The target is a DUF4251 domain-containing protein from Pustulibacterium marinum. Its site is a stretch of β-strands and the loops beside them.

Target sequence: MLSLFIIGCGSSKTITTISEEDLSLLESKQFMINNEWLLPMGAGQINLIGNPNHIQIKNDSLDVYLPYFGVRQFGGSYNGEAGIKFSGVMTDYHVNEGKKGAKMIQFSSKDGTENFKFSITIYPEGKTLTQIISTSRDNVSYRGYLEKLPEDL

Starting design, a 68-residue minibinder: DEEFEFEGLDEPAFKRAARRLFRRFRRRRRRRGRLSERDQRLQQNIYKYEFDNGIDLDEEVYFDDDDQ

Predicted starting complex, target first:
């Protein structure tokens, strides 16, 4: 018979909350974020489809691989390429309640002398907004999705 | 602050206000090289507000007239 319908509209009028599965990823600190849009300061958003990027969180470890566009207080990074790319340790990791059933994750990390503060908001259905503040460059934001870590991590 | 002034705006009014601010931010970045810390916080707050409320600020932020 027809595709059990249904359901498609089963998520009626009620507000949604983050799924138990997604919440478990957040609480276990075993997740990744893959971004579709880069939101720079003072310029228009940039589509990242086709440009691999990630924020990977595994316990206290952080791996960041993000394209970057924005004004830097220093000229380029040590390799001259644009990007926020480093592995480090997270400190002060917190999960708090956000608006509309969202969760907010905040933590700090360092890459050499550059200090980062991350604020990641995860919404129902797994959409994310990541906002990053750095001591060495302009703020930047990203829109993406919550995912499980790759199997080989 | 300005984020409090977004309270009470309907979606069209918010979009108009955000569009004006983004044009101003673009002009300031071009003229001065970068945005002030205050302007950067405001722009990030605008993105958060739109995302919290399911508002899509579409093509105006692409600066299509600047692609030429």
């Amino acid at each position: 018979m027809l595709s059990l319908f249904i359901i498609g509209c089963g998520s009626s009028k009620t507000i949604t909350t983050i799924s138990e599965e997604d919440l478990s990823l957040l609480e276990s600190k075993q997740f990744m974020i893959n971004n579709e849009w880069l939101l720079p300061m003072g310029a228009g958003q940039i589509n990242l489809i086709g440009n691999p990027n990630h924020i990977q969180i595994k316990n206290d470890s952080l791996d960041v691989y993000l394209p970057y566009f924005g004004v830097r207080q220093f000229g380029g990074s040590y390799n001259g390429e644009a990007g926020i790319k480093f592995s480090g340790v997270m400190t002060d990791y917190h999960v708090n309640e956000g608006k509309k059933g969202a969760k907010m994750i905040q933590f700090s990390s360092k890459d050499g002398t550059e200090n980062f503060k991350f604020s990641i908001t995860i919404y129902p259905e797994g959409k994310t907004l990541t906002q990053i503040i750095s001591t060495s460059r302009d703020n930047v934001s990203y829109r993406g999705y919550l995912e499980k870590l790759p199997e080989d991590l | 602050d300005e984020e409090f002034e977004f309270e009470g705006l309907d979606e069209p009014a918010f979009k108009r206000a955000a569009r004006r601010l983004f044009r101003r931010f673009r002009r300031r970045r071009r003229r001065r090289g970068r945005l002030s810390e205050r302007d950067q916080r405001l722009q990030q707050n605008i993105y958060k507000y739109e995302f919290d409320n399911g508002i899509d600020l579409d093509e105006e932020v692409y600066f299509d007239d600047d692609d030429q």

The binder's second helix runs from target loop residues M41 and D138 across to target strand residues Y123, L129 and R143. Target residues are labelled as such throughout, and all others belong to the binder. Every structure here is computed, and every effect on binding is predicted from it rather than measured. Each round mutates the working design, the best one so far.

Round 1. What does Q43P+E50I do in the second helix?

Result: Predicted affinity falls sharply. Q43's hydrogen bonds to the backbone of target P40 and G42 disappear, as does E50's salt bridge to target R143, and the binder shifts position. Proline may also distort the helix. The starting sequence remains the working design.

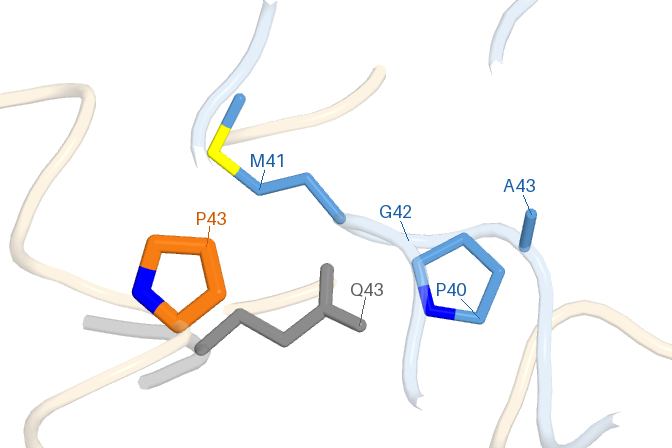
Q43P beside target P40, M41 and G42, with the old side chain gray, the new one orange and target residues blue. In every panel, a dashed line is a polar contact in that particular model; the description keeps to bonds found in a majority of the models.

Round 2. How does Q44Y+K48V fare in the same helix?

Result: The modelled interaction gets much weaker. Tyrosine lies against target L129 and Q131 but gives up Q44's hydrogen bonds and its contact with target M41. Valine, apparently too short to replace lysine against target M104, T121 and L129, only grazes the surface.

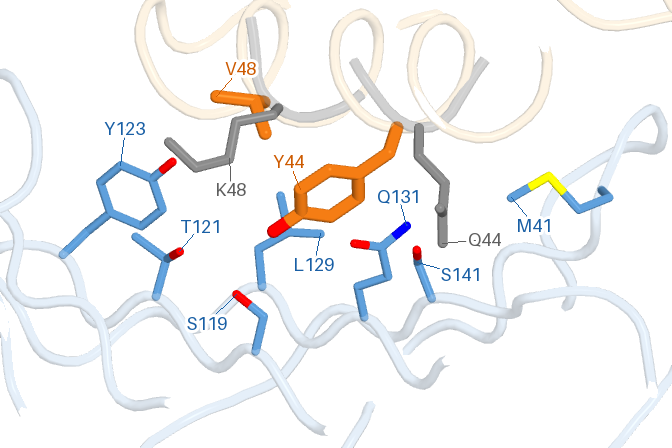
Q44Y+K48V among target M41, T121, L129 and Q131.

Round 3. What follows from the helix mutations Q40E+Q44V?

Result: By the model, this variant is far less likely to bind. It has no reliable placement, so its contacts cannot be read. Q40 had hydrogen-bonded to target D138, which a negatively charged glutamate would plausibly repel.

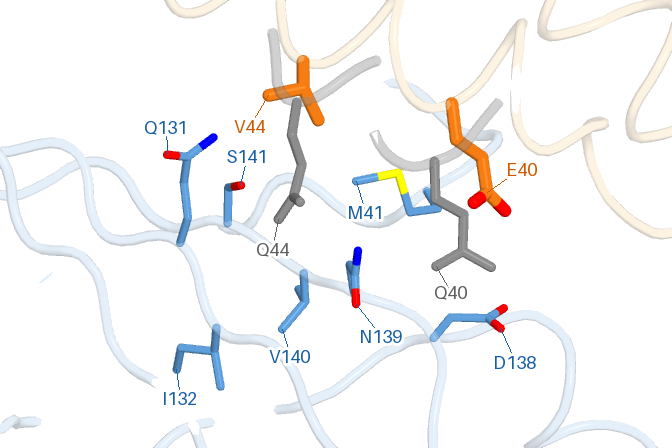
Q40E+Q44V with target M41, Q131, D138 and N139.

Round 4. What if the loop before that helix takes R34L+L35E?

Result: Predicted affinity drops steeply. L34 still touches target V71 but cannot keep arginine's salt bridge to target D138. E35 stays against target M41 and makes a backbone hydrogen bond to target D138. A more negative loop probably suits this acidic neighbour poorly.

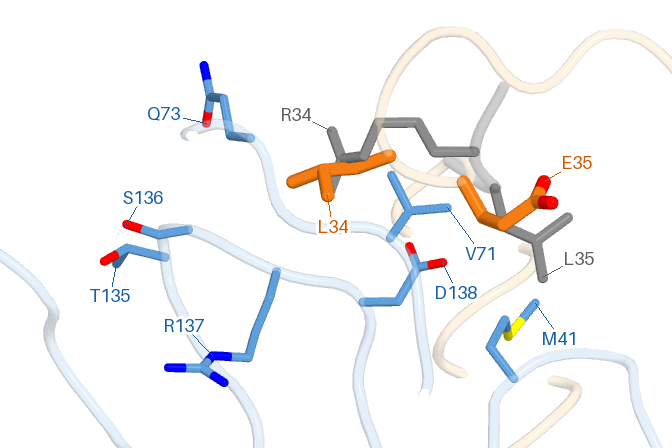
R34L+L35E near target M41, V71 and D138, with the old binder laid onto the new pose.

Round 5. Back in the helix, what comes of Q43M+F51W?

Result: Predicted affinity holds about level, and the pair is not kept. Methionine retains contact with target M41 without Q43's hydrogen bonds, suggesting they are dispensable. Tryptophan covers much the same patch as phenylalanine, including target Y123 and R143, but leaves target L129.

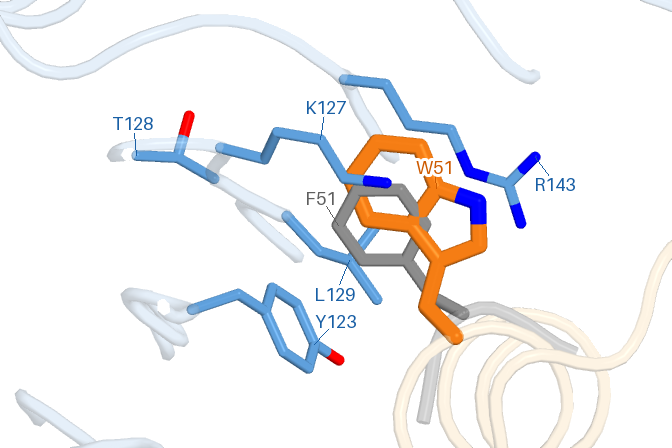
F51W against target Y123, K127, L129 and R143.

Round 6. How does the design respond to G33F+E50Y?

Result: The modelled interaction weakens. In the loop, G33 had brushed target V71, and phenylalanine finds no lasting partner. In the helix, tyrosine gives up the salt bridge to target R143. Round 1 lost that bridge too, which hints that it matters.

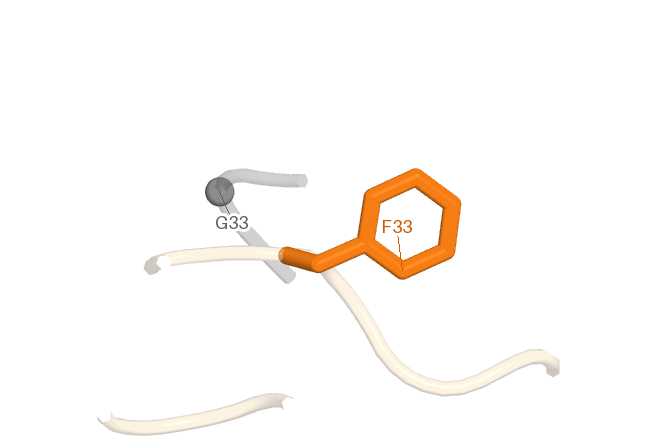
G33F, with no target residue near enough to draw.

Round 7. What happens with Q40K+D52E, toward opposite ends of the second helix?

Result: Binding becomes far less likely, by the model, and the binder cannot be placed with confidence. Q40 had hydrogen-bonded to target D138 and N139, and D52 to target Y123. Either charge at position 40 has now accompanied a large loss, so neutral glutamine may fit best, though neither was tested alone.

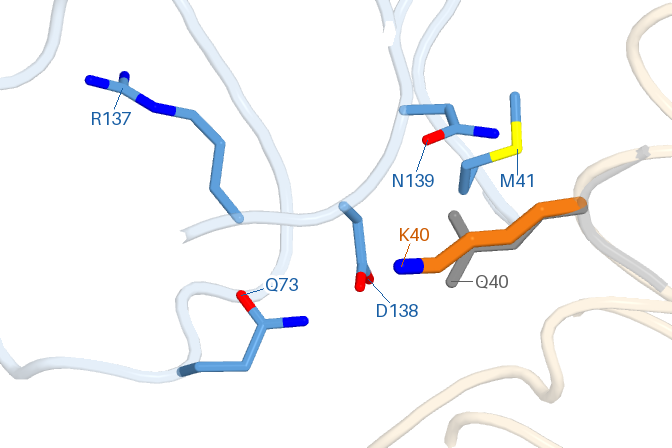
Q40K near target M41, D138 and N139, with the variant laid onto the earlier design's pose.

Round 8. What is the effect of Q44M+L57I, in the helix and the following loop?

Result: Predicted affinity rises, and this becomes the working design. Methionine sheds glutamine's side-chain hydrogen bonds but still rests against target M41, Q131 and N139, keeping the backbone hydrogen bond to target Q131. I57 reaches target W37, Q45 and R143, where leucine had no stable contact. Better nonpolar packing at either position could explain the gain.

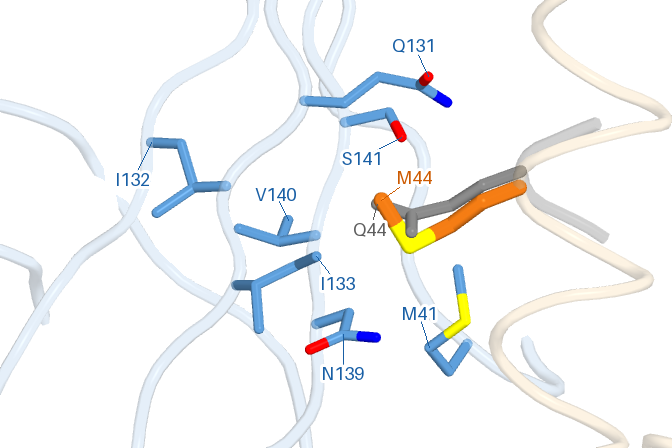
Q44M among target M41, Q131, I133 and N139.

Round 9. What does Y62F+F63Y do in the binder's tail?

Result: The modelled interaction is about as strong as before, and the working design stays. Y62 had touched target Q45, and F63 target G44 and Q45. Neither new ring holds on, so these contacts seem to contribute little.

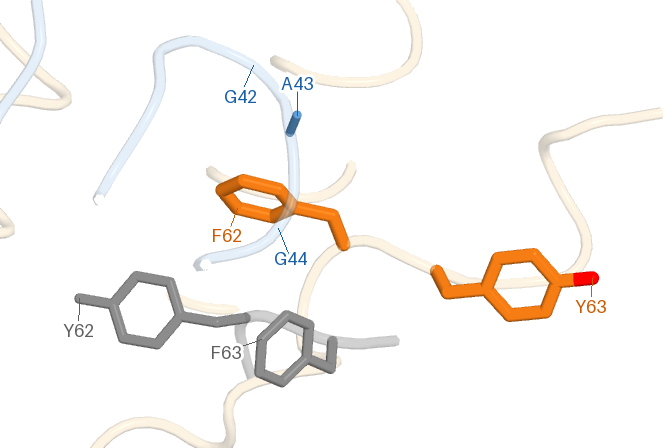
Y62F+F63Y near target G42, A43 and G44, with the old binder laid onto the new pose.

Round 10. How does the second helix take Q43H+K48Q?

Result: The design is less likely to bind, by the model. Histidine keeps the hydrogen bond to the backbone of target G42, while Q48 stays against target L129 and adds hydrogen bonds to target T121 and Q131. Elsewhere, R29 loses target G42 and Y47 loses target M41. The mutated residues' own contacts do not explain the decline.

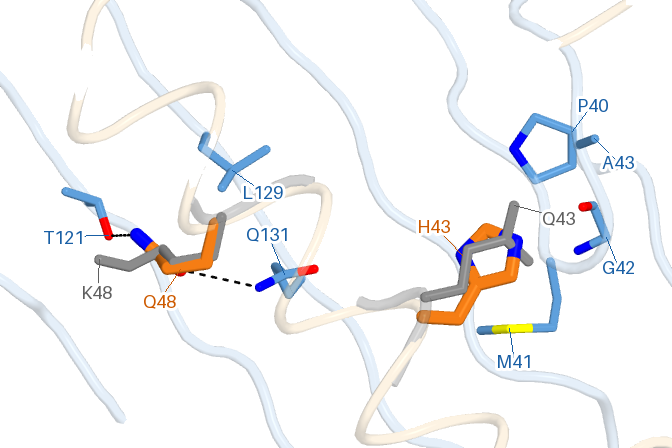
Q43H+K48Q with target M41, G42, T121 and Q131.

Round 11. What about F25Q+M44E, in the first and second helices?

Result: Predicted affinity falls a long way. Position 25 loses only a faint touch on target G42. Glutamate at 44 hydrogen-bonds to target N139 but loses methionine's packing against target M41 and Q131. Burying a charge there is probably costly.

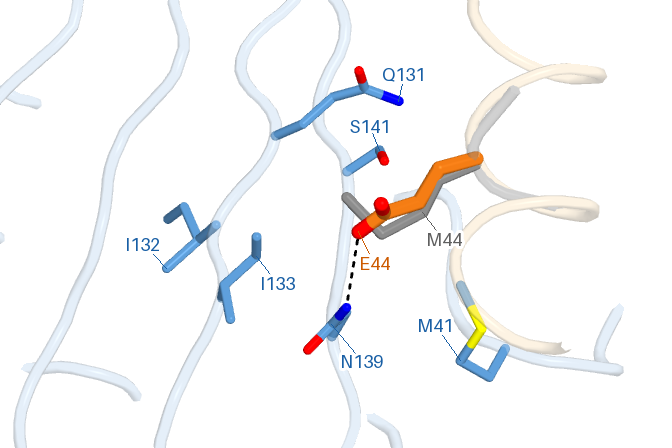
M44E beside target M41, Q131 and N139.

Round 12. Where does K48Q+F51M, facing the target's strands, lead?

Result: The modelled interaction gets stronger, and both mutations join the working design. Lysine had simply leaned on target T121 and L129, whereas glutamine hydrogen-bonds to target T121, Y123 and Q131. M51 covers a smaller patch than phenylalanine, retaining target Y123, L129 and R143. K48Q also appeared in round 10, so its partner seems to matter: flexible methionine may help it settle, or H43 may have masked a benefit.

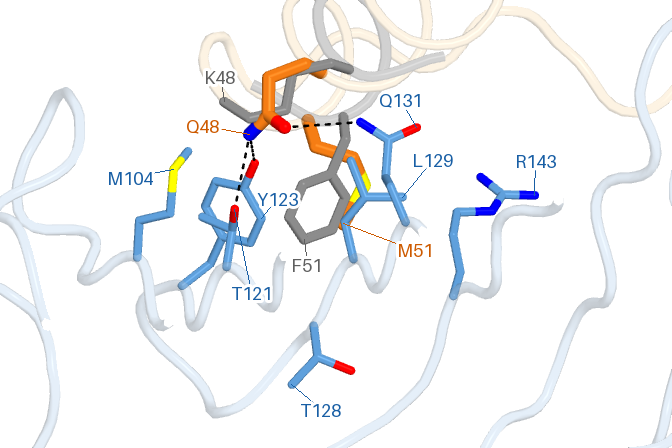
K48Q+F51M among target T121, Y123, L129, Q131 and R143.

Round 13. What does Q43H+F63Y bring to the helix and tail?

Result: Predicted affinity falls. Histidine keeps the hydrogen bond to the backbone of target G42 but loses that to target P40, while the previously free position 63 gains target G44 and Q45. Both variants with H43 have lost ground. Since methionine was tolerated without either bond, the ring's shape is a likelier cause than the missing bond.

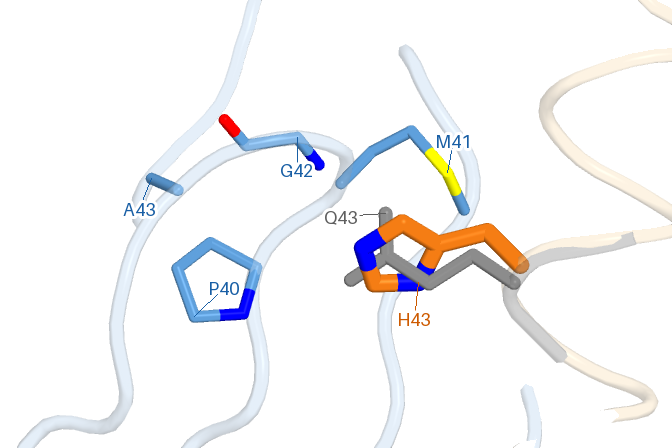
Q43H next to target P40, M41 and G42.

Round 14. How does the tail respond to Y62L+F63Y?

Result: By the model, binding is about as likely as before, and neither mutation is kept. Y62 only skimmed target Q45, and neither new residue settles on the target, consistent with a peripheral tail.

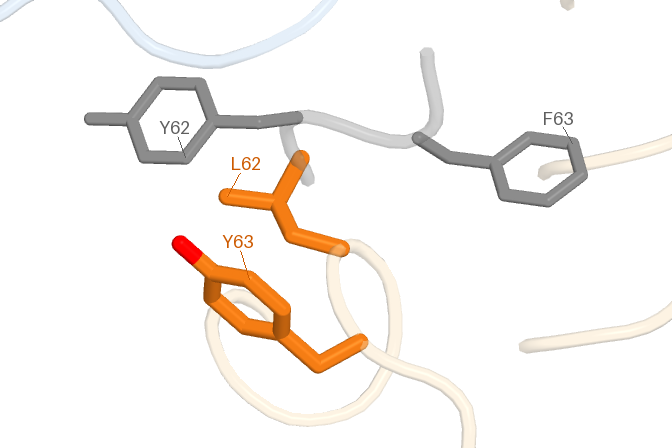
Y62L+F63Y, with the old binder laid onto the new pose and no target residue near enough to draw.

Round 15. What do the loop mutations E7I+E59Q change?

Result: The modelled interaction becomes far weaker. Isoleucine removes E7's salt bridge to target K99, and the binder shifts, bringing F4 against target S119, Q131 and I133. E59 had only slight contact with target Q45, so the lost bridge is the likelier cause.

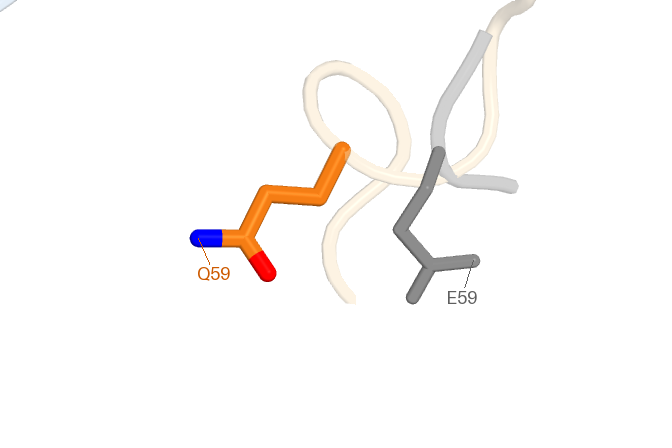
E59Q, with the old binder laid onto the new pose and no target residue within drawing range.

Round 16. What happens with R26S+V61I, in the first helix and the tail?

Result: Predicted affinity is essentially unchanged, and the working design stands. Serine grazes target G42 as arginine did, and position 61 stays unengaged, so the interface has little to gain or lose.

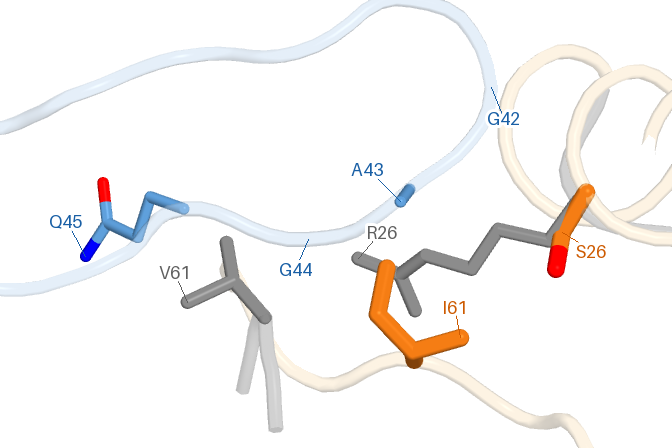
R26S+V61I near target G42, A43, G44 and Q45.

Round 17. How does D52N+E59R fare in the helix and the loop beyond?

Result: The modelled interaction stays much the same, and the pair is set aside. Asparagine preserves the hydrogen bond to target Y123, suggesting that position 52 needs no charge. R59 gains a hydrogen bond to target Q45 but sits near the positive target R143, and these effects may cancel.

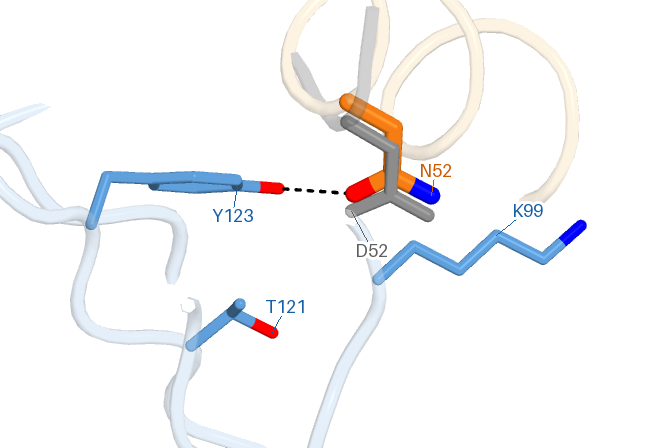
D52N with target K99, T121 and Y123.

Round 18. What comes of Y47F+D52S in the second helix?

Result: The model makes this variant less likely to bind. Phenylalanine keeps tyrosine's contacts with target L39, L129 and S141. Serine loses the hydrogen bond to target Y123, and Q48 loses its bonds to target T121 and Y123. Serine may be too short to support this network, though the missing tyrosine hydroxyl could also count.

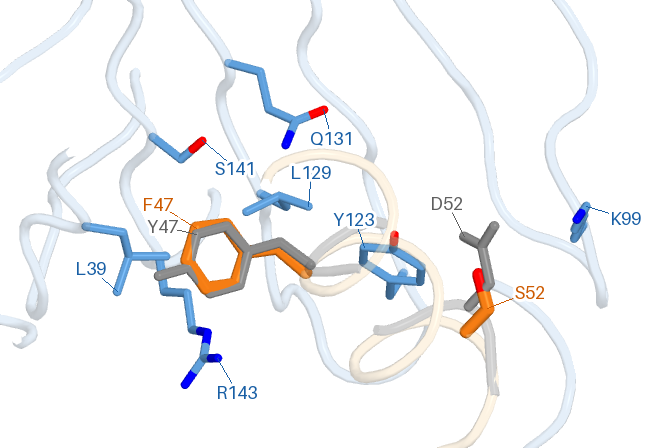
Y47F+D52S among target L39, K99, Y123, L129 and S141.

The best design overall is the one from round 12, carrying Q44M+K48Q+F51M+L57I. Its modelled interface is confident, and its predicted affinity is higher than at the start.

Final sequence: DEEFEFEGLDEPAFKRAARRLFRRFRRRRRRRGRLSERDQRLQMNIYQYEMDNGIDIDEEVYFDDDDQ

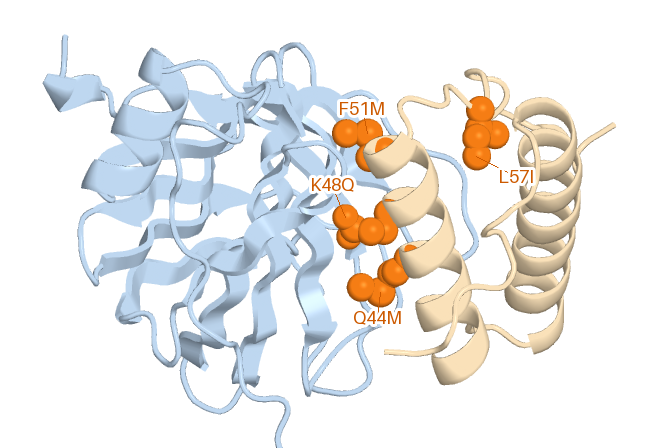
The whole final complex, with the target pale blue, the binder pale orange and the side chains that differ from the start as orange spheres.

The predictions favor a helix that combines nonpolar packing with neutral hydrogen bonding, though paired mutations leave each residue's share an inference. Near the target's loops, they favor glutamine at 40 for target D138 and N139, a flexible glutamine or methionine at 43, and methionine at 44 against target M41 and Q131. Over the strands, they favor an aromatic ring at 47 on target L39, glutamine at 48 together with methionine at 51, and aspartate or asparagine at 52 to reach target Y123. Isoleucine at 57 accompanies a gain, although its contacts do not persist in the final model.

Around this core, the predictions favor keeping the salt bridges from E7 to target K99 and from R34 to target D138, along with glutamate at 50, which initially pairs with target R143. They disfavor charge at 40, proline or histidine at 43, tyrosine, valine or glutamate at 44, valine at 48 and serine at 52. Positions 26 and 61 to 63 appear to leave the most freedom.